Biochemist: Which surface does this minibinder cover on its target, 3-deoxy-manno-octulosonate cytidylyltransferase?

The target sequence: MSFVVIIPARYASTRLPGKPLVDINGKPMIVHVLERARESGAERIIVATDHEDVARAVEAAGGEVCMTRADHQSGTERLAEVVEKCAFSDDTVIVNVQGDEPMIPATIIRQVADNLAQRQVGMATLAVPIHNAEEAFNPNAVKVVLDAEGYALYFSRATIPWDRDRFAEGLETVGDNFLRHLGIYGYRAGFIRRYVNWQPSPLEHIEMLEQLRVLWYGEKIHVAVAQEVPGTGVDTPEDLERVRAEMR

The starting binder: RRTLEEYLALDMADYTSAESLENLLVEAFRFFEEKVIAGLLSEEEKQRLIAKYDEIYDAFEAQPGFAKYQ

Co-folded model of the target and the binder:
């Protein structure tokens, strides 16, 4: 099936100056991400940036650039600008690949796109199994509970689902009923156009989980178990050194 | 330009504005990258400089003017 990858690459980063252009083994980080997106089989790949140096680096690697405003308040606002400028049809499948994930597996980019294309919903994402209590009870690990068809019933920092009989005996084990959300998303362009008109929900502020806005307004999110677990993204100099070592 | 030991010796109390700390953070990162790309830092030196970078960032984040850089 055909899909578009959009890679947001805002130049300003408080922790890593010039983050999209930091060098990883002889290439800018954004070029590594572009190569992962090419491997996914995307019909079209667009780097959305606010800076000419990022645009030049992408174009030198044969990539397409959409210049976007620097003053966006969210990644979804930046995606909406690209959707508007490129005039995608409402049914266009878009995968948002972060410009700071140079080790993202091409397989999961394609997985999200395929899952979204097969369904009449506006949004799709991925999860991985949790097998230990430490992760299941960790509020920084986002848990998701699905219905029989793989649609999210809820996302929470709390330990969901609550295994009443097991946890009455102790909190040391969790069995096989837990999923941790992975922050990779697919969208239909028409959904992005609706989403930007929605006001923030109270629920998303309680949990600090923006995807709850979608459930709050009654729209579905498809979730599948990822075929491959992504590596760490790059936000700090320590992350950058780790990624340099892993990518050789 | 500063040496590695001069960076490690910096006192964040000498930097009293978000702008001065942002400039320092940019300078320190460029120094780190130049030395790392040239292979001029041991693993211990990298870790010490990373720790100092985090100290500079924490001081920057603590400034009243930090929000304008988010």
């Amino acid at each position: 099936m055909s899909f578009v990858v959009i890679i947001p690459a805002r130049y300003a980063s408080t922790r890593l100056p010039g983050k999209p252009l930091v060098d990883i083994n002889g290439k800018p980080m954004i070029v590594h991400v572009l190569e992962r997106a090419r491997e996914s089989g995307a019909e079209r790949i667009i780097v959305a940036t606010d800076h000419e140096d990022v645009a030049r680096a992408v174009e030198a690697a044969g990539g397409e650039v959409c210049m976007t405003r620097a003053d966006h308040q969210s990644g979804t606002e930046r995606l909406a600008e690209v959707v508007e400028k490129c005039a995608f049809s409402d049914d266009t499948v878009i995968v948002n690949v972060q410009g700071d994930e140079p080790m993202i597996p091409a397989t999961i980019i394609r997985q999200v796109a395929d899952n979204l294309a097969q369904r009449q919903v506006g949004m799709a994402t991925l999860a991985v199994p949790i097998h230990n209590a430490e992760e299941a009870f960790n509020p920084n690990a986002v848990k998701v509970v699905l219905d029989a068809e793989g649609y999210a019933l809820y996302f929470s920092r709390a330990t969901i689902p609550w295994d009443r009989d097991r946890f009455a005996e102790g909190l040391e084990t969790v069995g096989d009923n837990f999923l941790r959300h992975l922050g990779i998303y697919g969208y239909r362009a028409g959904f992005i156009r609706r989403y930007v008109n929605w006001q923030p929900s109270p629920l998303e502020h309680i949990e600090m989980l923006e995807q709850l806005r979608v459930l709050w307004y009654g729209e579905k999110i498809h979730v599948a178990v990822a075929q491959e677990v992504p590596g760490t993204g790059v936000d700090t100099p320590e992350d950058l050194e780790r990624v340099r070592a892993e990518m050789r | 330009r500063r040496t590695l030991e001069e960076y490690l010796a910096l006192d964040m109390a000498d930097y009293t504005s978000a702008e001065s700390l942002e400039n320092l953070l940019v300078e320190a990162f460029r120094f780190f990258e130049e030395k790392v790309i040239a292979g001029l830092l041991s693993e211990e030196e990298k870790q010490r400089l990373i720790a100092k970078y985090d100290e500079i960032y924490d001081a920057f984040e603590a400034q009243p003017g930090f929000a304008k850089y988010q």

Structural biologist: It covers loop residues between the target's R10 and D23 and a helical stretch from P237 to R244, mainly using its own helices 2 and 3. The structures and binding outcomes are all computed, with no measurements behind them.

Biochemist: Does the substitution I37V make the binder less sticky?

Structural biologist: No, it is predicted to be stickier. Neither isoleucine nor the smaller valine at this helix 2 position touches the target consistently, so the contacts don't explain the gain. This mutant becomes the current lead.

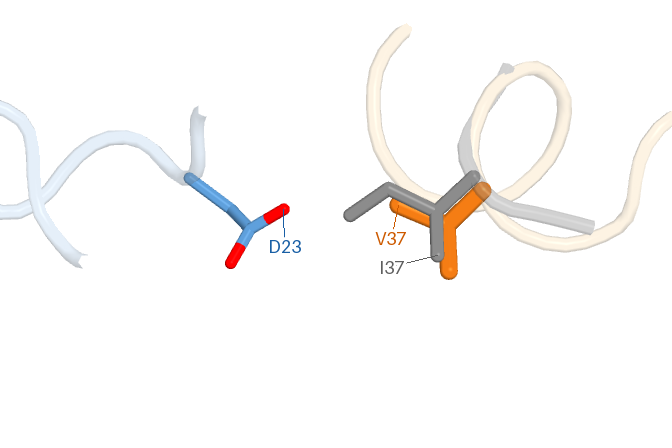
I37V near the target's D23, with the old side chain gray, the new one orange and target residues blue. Dashes in these pictures mark polar contacts in a single prediction; the text counts only contacts that most of the models share.

Biochemist: Does adding Y57Q improve affinity?

Structural biologist: No, predicted affinity drops sharply. On helix 3, the tyrosine hydrogen-bonds to the target's T14 and lies against T14 and R15. With glutamine, no reliable binding pose emerges, which suggests a flexible amide cannot replace the broad ring.

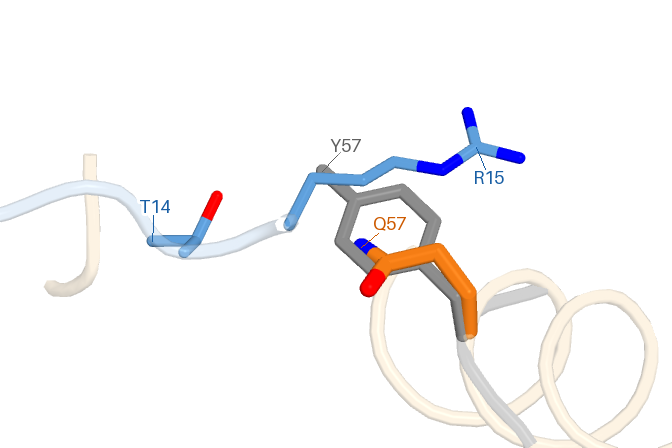
Y57Q overlaid on the earlier pose, with the target's T14 and R15.

Biochemist: Weaker or stronger with F29A?

Structural biologist: Much weaker, by prediction. This helix 2 phenylalanine nestles among the target's L16, P17, V22 and L240. Alanine probably leaves that hydrophobic patch unfilled, and the mutant cannot be placed with confidence.

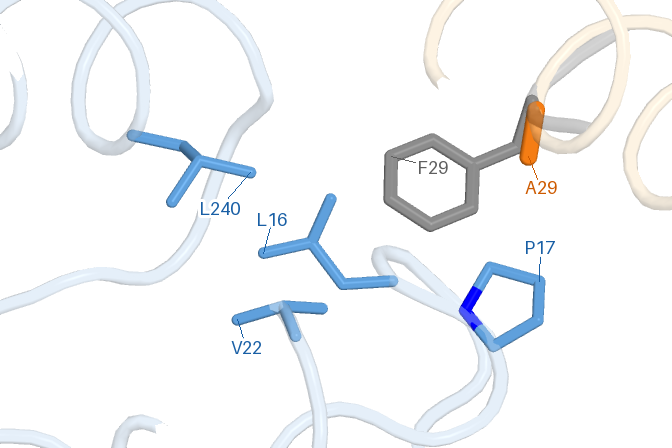
F29A overlaid on the earlier pose, with the target's L16, P17, V22 and L240.

Biochemist: Does K46Y push affinity up or down?

Structural biologist: Far down, as modelled. The lysine on helix 3 forms a salt bridge with the target's E241. Tyrosine brings bulk without positive charge, which may be why no convincing complex appears.

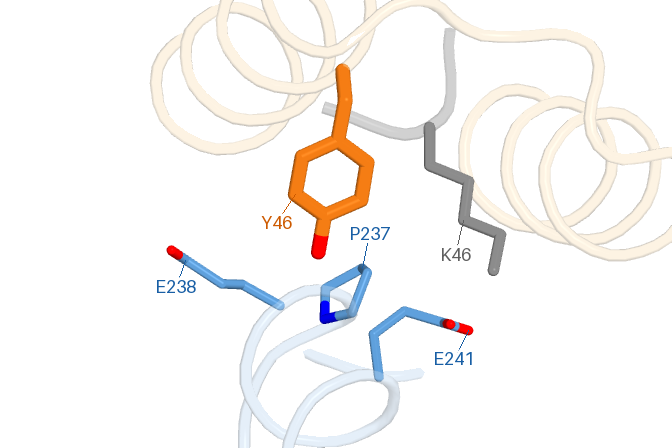
K46Y beside the target's P237, E238 and E241.

Biochemist: Is the F32V mutant less sticky?

Structural biologist: Yes, it is expected to be far less sticky. The ring extends from helix 2 to rest on the target's E241. Valine is shorter and less suited to helices, and either could account for the mutant's uncertain pose.

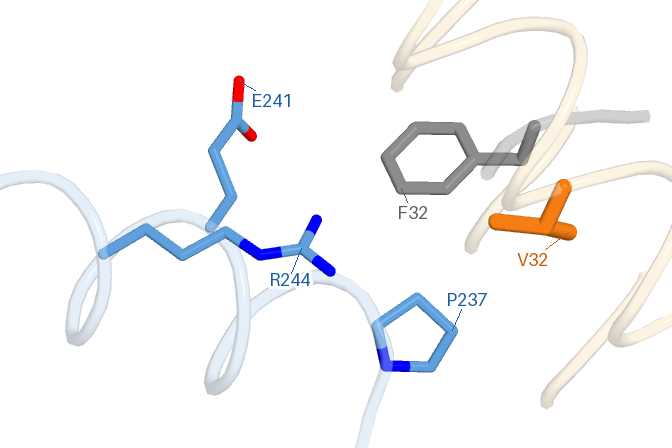
F32V with the target's P237, E241 and R244.

Biochemist: Does affinity improve with E33W?

Structural biologist: No, computed affinity falls steeply. This helix 2 glutamate sits near the target's like-charged E241 but pairs with its R244. Tryptophan cannot make that salt bridge and may crowd the site, and its binding mode is unresolved.

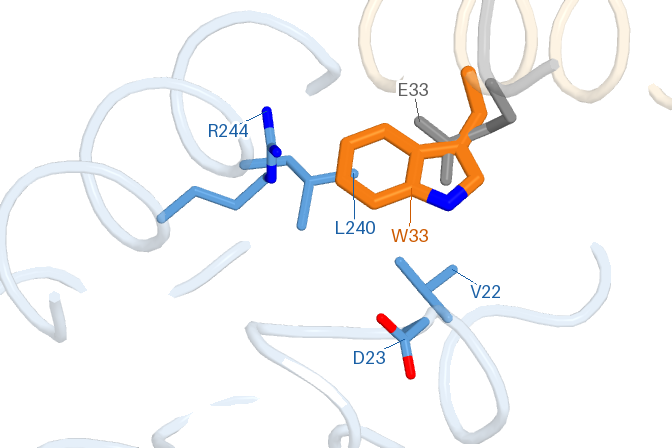
E33W with the target's V22, D23, L240 and R244.

Biochemist: And E33K, weaker or stronger?

Structural biologist: Much weaker in the prediction, again without a trustworthy pose. Lysine removes the like-charge pairing with the target's E241 but would face its positive R244. I infer that the attraction to R244 matters more.

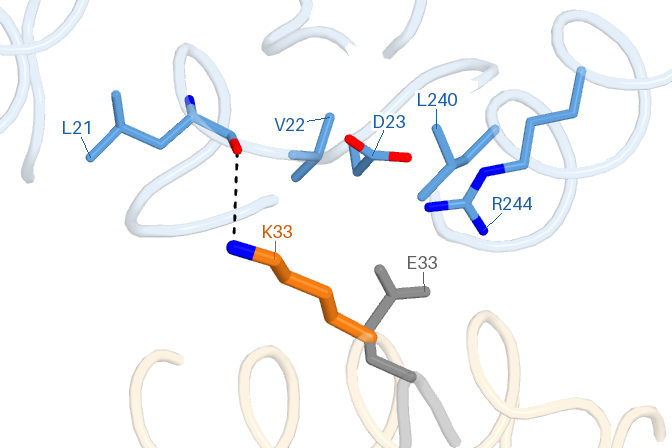
E33K with the target's L21, V22, D23, L240 and R244.

Biochemist: Which way does D54N move affinity?

Structural biologist: Up, as computed. The helix 3 aspartate makes a salt bridge with the target's R15 but lies near its negative E238. Neutral asparagine hydrogen-bonds to both, and the binder's K46 now also leans on the target's E241. Relief from repulsion seems to outweigh the lost bridge. D54N joins I37V in the current lead.

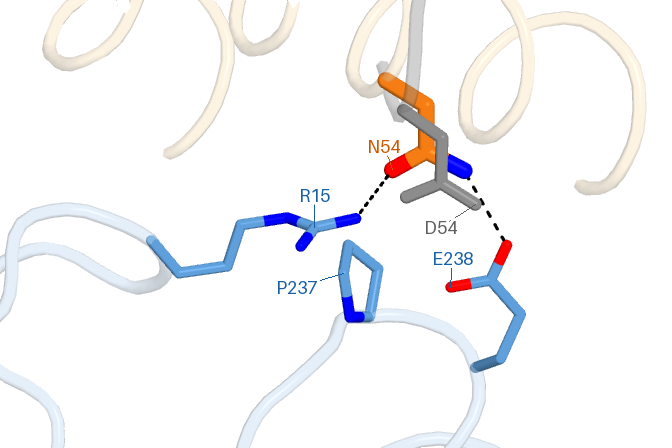
D54N with the target's R15, P237 and E238.

Biochemist: Does F66Y leave the binder less sticky?

Structural biologist: Yes, far less sticky, by prediction. Either ring at this loop position only grazes the target's T14. The binder's F60 gains contact with that threonine, while its K46 loses packing against the target's E241. These small shifts don't readily explain so large a loss.

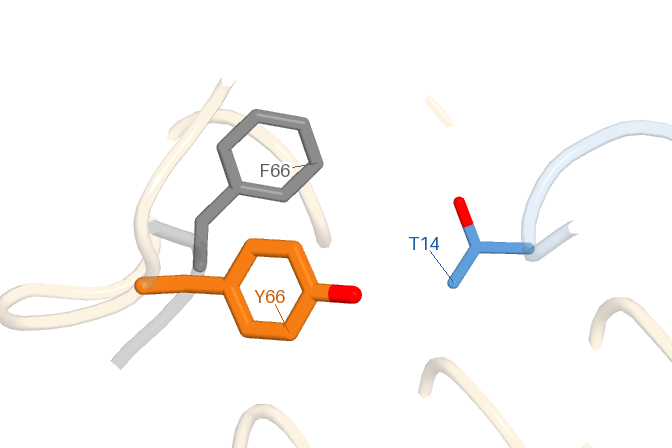
F66Y near the target's T14, with the old binder overlaid on the new pose.

Biochemist: Does N54A raise affinity?

Structural biologist: No, modelled affinity drops greatly. Alanine loses the hydrogen bonds to the target's R15 and E238, although the binder's F29 and F32 pick up contact with the target's P237. Being neutral is apparently not enough here, and the amide itself seems to contribute.

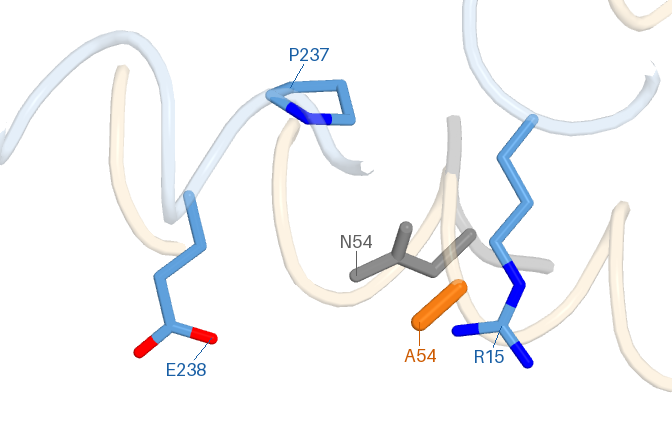
N54A with the target's R15, P237 and E238.

Biochemist: Is binding weaker or stronger with Y53L?

Structural biologist: Stronger, the prediction says. On helix 3, leucine keeps tyrosine's contact with the target's P237 but gives up its hydrogen bond to the R15 backbone. The binder's F60 also settles against the target's T14. Perhaps the smaller hydrophobic side chain lets the helix seat better. The current lead now includes Y53L.

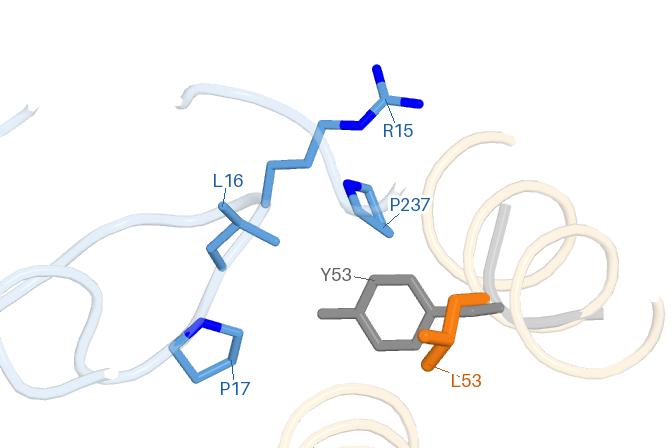
Y53L with the target's R15, L16, P17 and P237.

Biochemist: Does Q70Y send affinity up or down?

Structural biologist: Down, as predicted. The binder's terminal loop residue trades a hydrogen bond from its backbone to the target's R10 for ring contact with T14. The ring may draw the tail out of a more useful position.

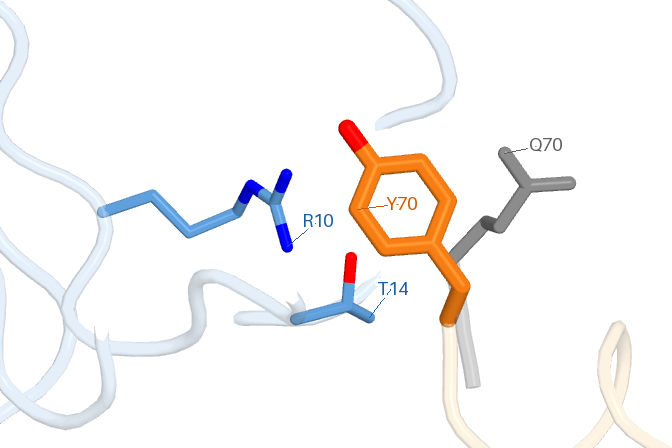
Q70Y with the target's R10 and T14.

Biochemist: With E33D, does the binder become less sticky?

Structural biologist: Yes, it is computed to be much less sticky. Aspartate keeps the salt bridge to the target's R244 and is no longer close to its E241. However, the binder's V37, which touches the target's D23 in the current lead, loses that contact. The shorter side chain may force helix 2 to shift to keep the bridge.

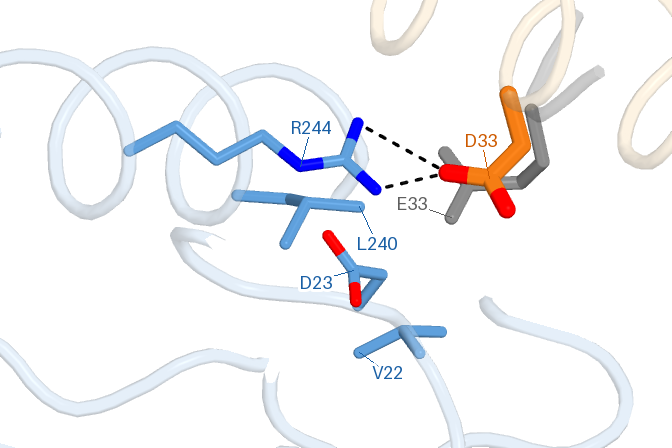
E33D with the target's V22, D23, L240 and R244.

Biochemist: Does Y57Q improve affinity when made in the current lead?

Structural biologist: No, expected affinity drops heavily. Glutamine still rests on the target's R15 but loses T14. The binder's E61 gains a salt bridge to that arginine, while its N54 loses a hydrogen bond there and its K46 stops packing against the target's E241. The ring seems to support neighbouring contacts too.

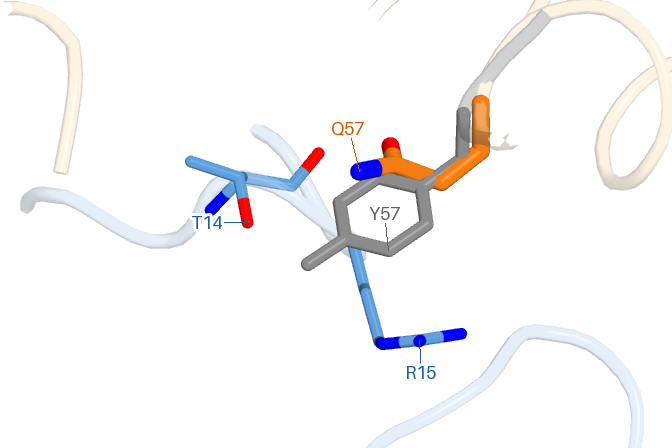
Y57Q with the target's T14 and R15.

Biochemist: Weaker or stronger with F60L?

Structural biologist: Weaker, as modelled. Both side chains reach the target's T14 from helix 3, so the contacts offer no clear cause. The flat ring may simply cover it better.

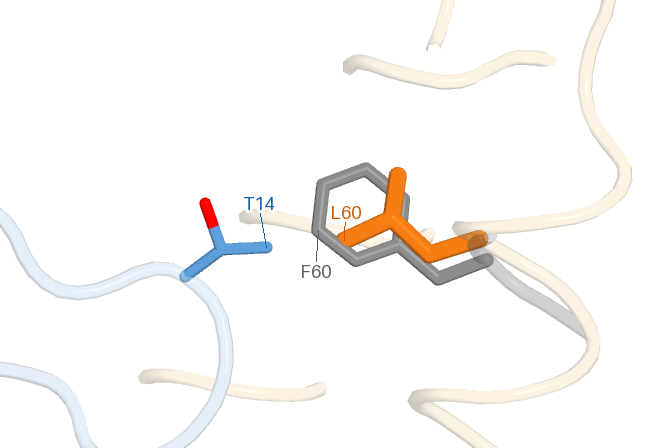
F60L beside the target's T14.

Biochemist: Does affinity go up or down with K46R?

Structural biologist: Down, in the prediction. Arginine preserves the salt bridge to the target's E241 but loses lysine's packing there. The binder's E33 is also no longer near that glutamate, without any net benefit. Fit appears to matter alongside charge.

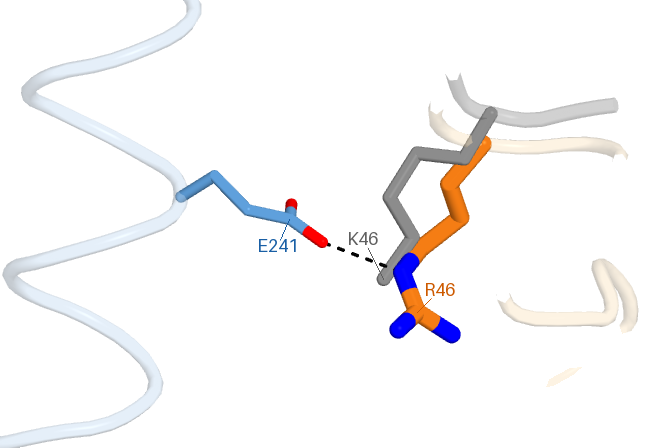
K46R beside the target's E241.

Biochemist: Does F29K make the binder less sticky?

Structural biologist: Yes, it is predicted to be far less sticky, and no dependable pose emerges. Lysine would put a charge where the ring meets the target's L16, P17, V22 and L240. As with alanine, the patch probably lacks the nonpolar bulk it needs.

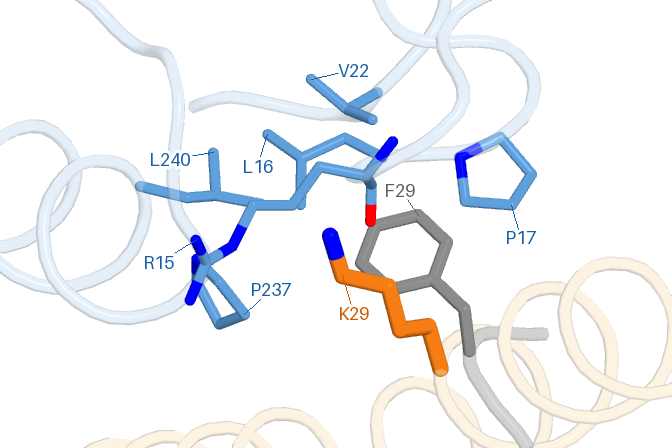
F29K overlaid on the earlier pose, with the target's R15, L16, P17, V22, P237 and L240.

Biochemist: Which design ranks best overall?

Structural biologist: I37V/Y53L/D54N, which has a confidently modelled interface and is predicted to bind far better than the start.

Its sequence: RRTLEEYLALDMADYTSAESLENLLVEAFRFFEEKVVAGLLSEEEKQRLIAKLNEIYDAFEAQPGFAKYQ

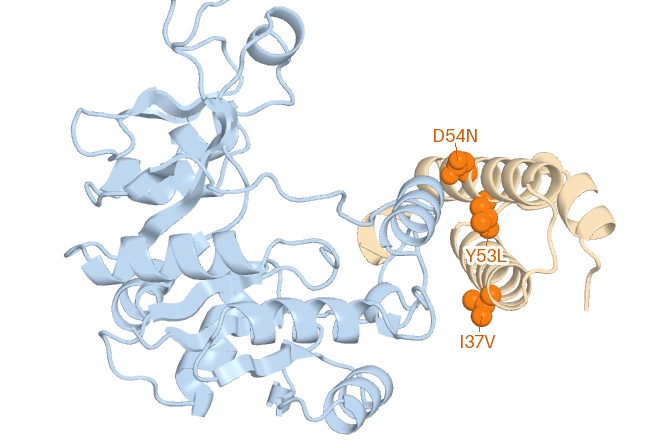
The whole I37V/Y53L/D54N complex, with the target pale blue, the binder pale orange and side chains that differ from the start as orange spheres.

Biochemist: What does this target want from a binder?

Structural biologist: On the binder's helix 2, the predictions favor phenylalanine at 29 for the target's hydrophobic patch, another at 32 against its E241, and a full-length glutamate at 33 for its R244. Valine is preferred to isoleucine at 37, for unclear reasons.

On helix 3, they favor lysine at 46 for the target's E241, leucine at 53 against its P237, and a neutral amide at 54 between its oppositely charged R15 and E238. Aromatic rings at 57 and 60 cover the target's T14, and the binder's tail does better keeping F66 and Q70.

They argue against shrinking the rings at 29, 32, 57 or 60, putting charge into the hydrophobic patch, or stripping the polar contacts from 33, 46 and 54. Even the conservative E33D, K46R and F66Y lower predicted affinity, so length and shape seem to count as well as chemical class.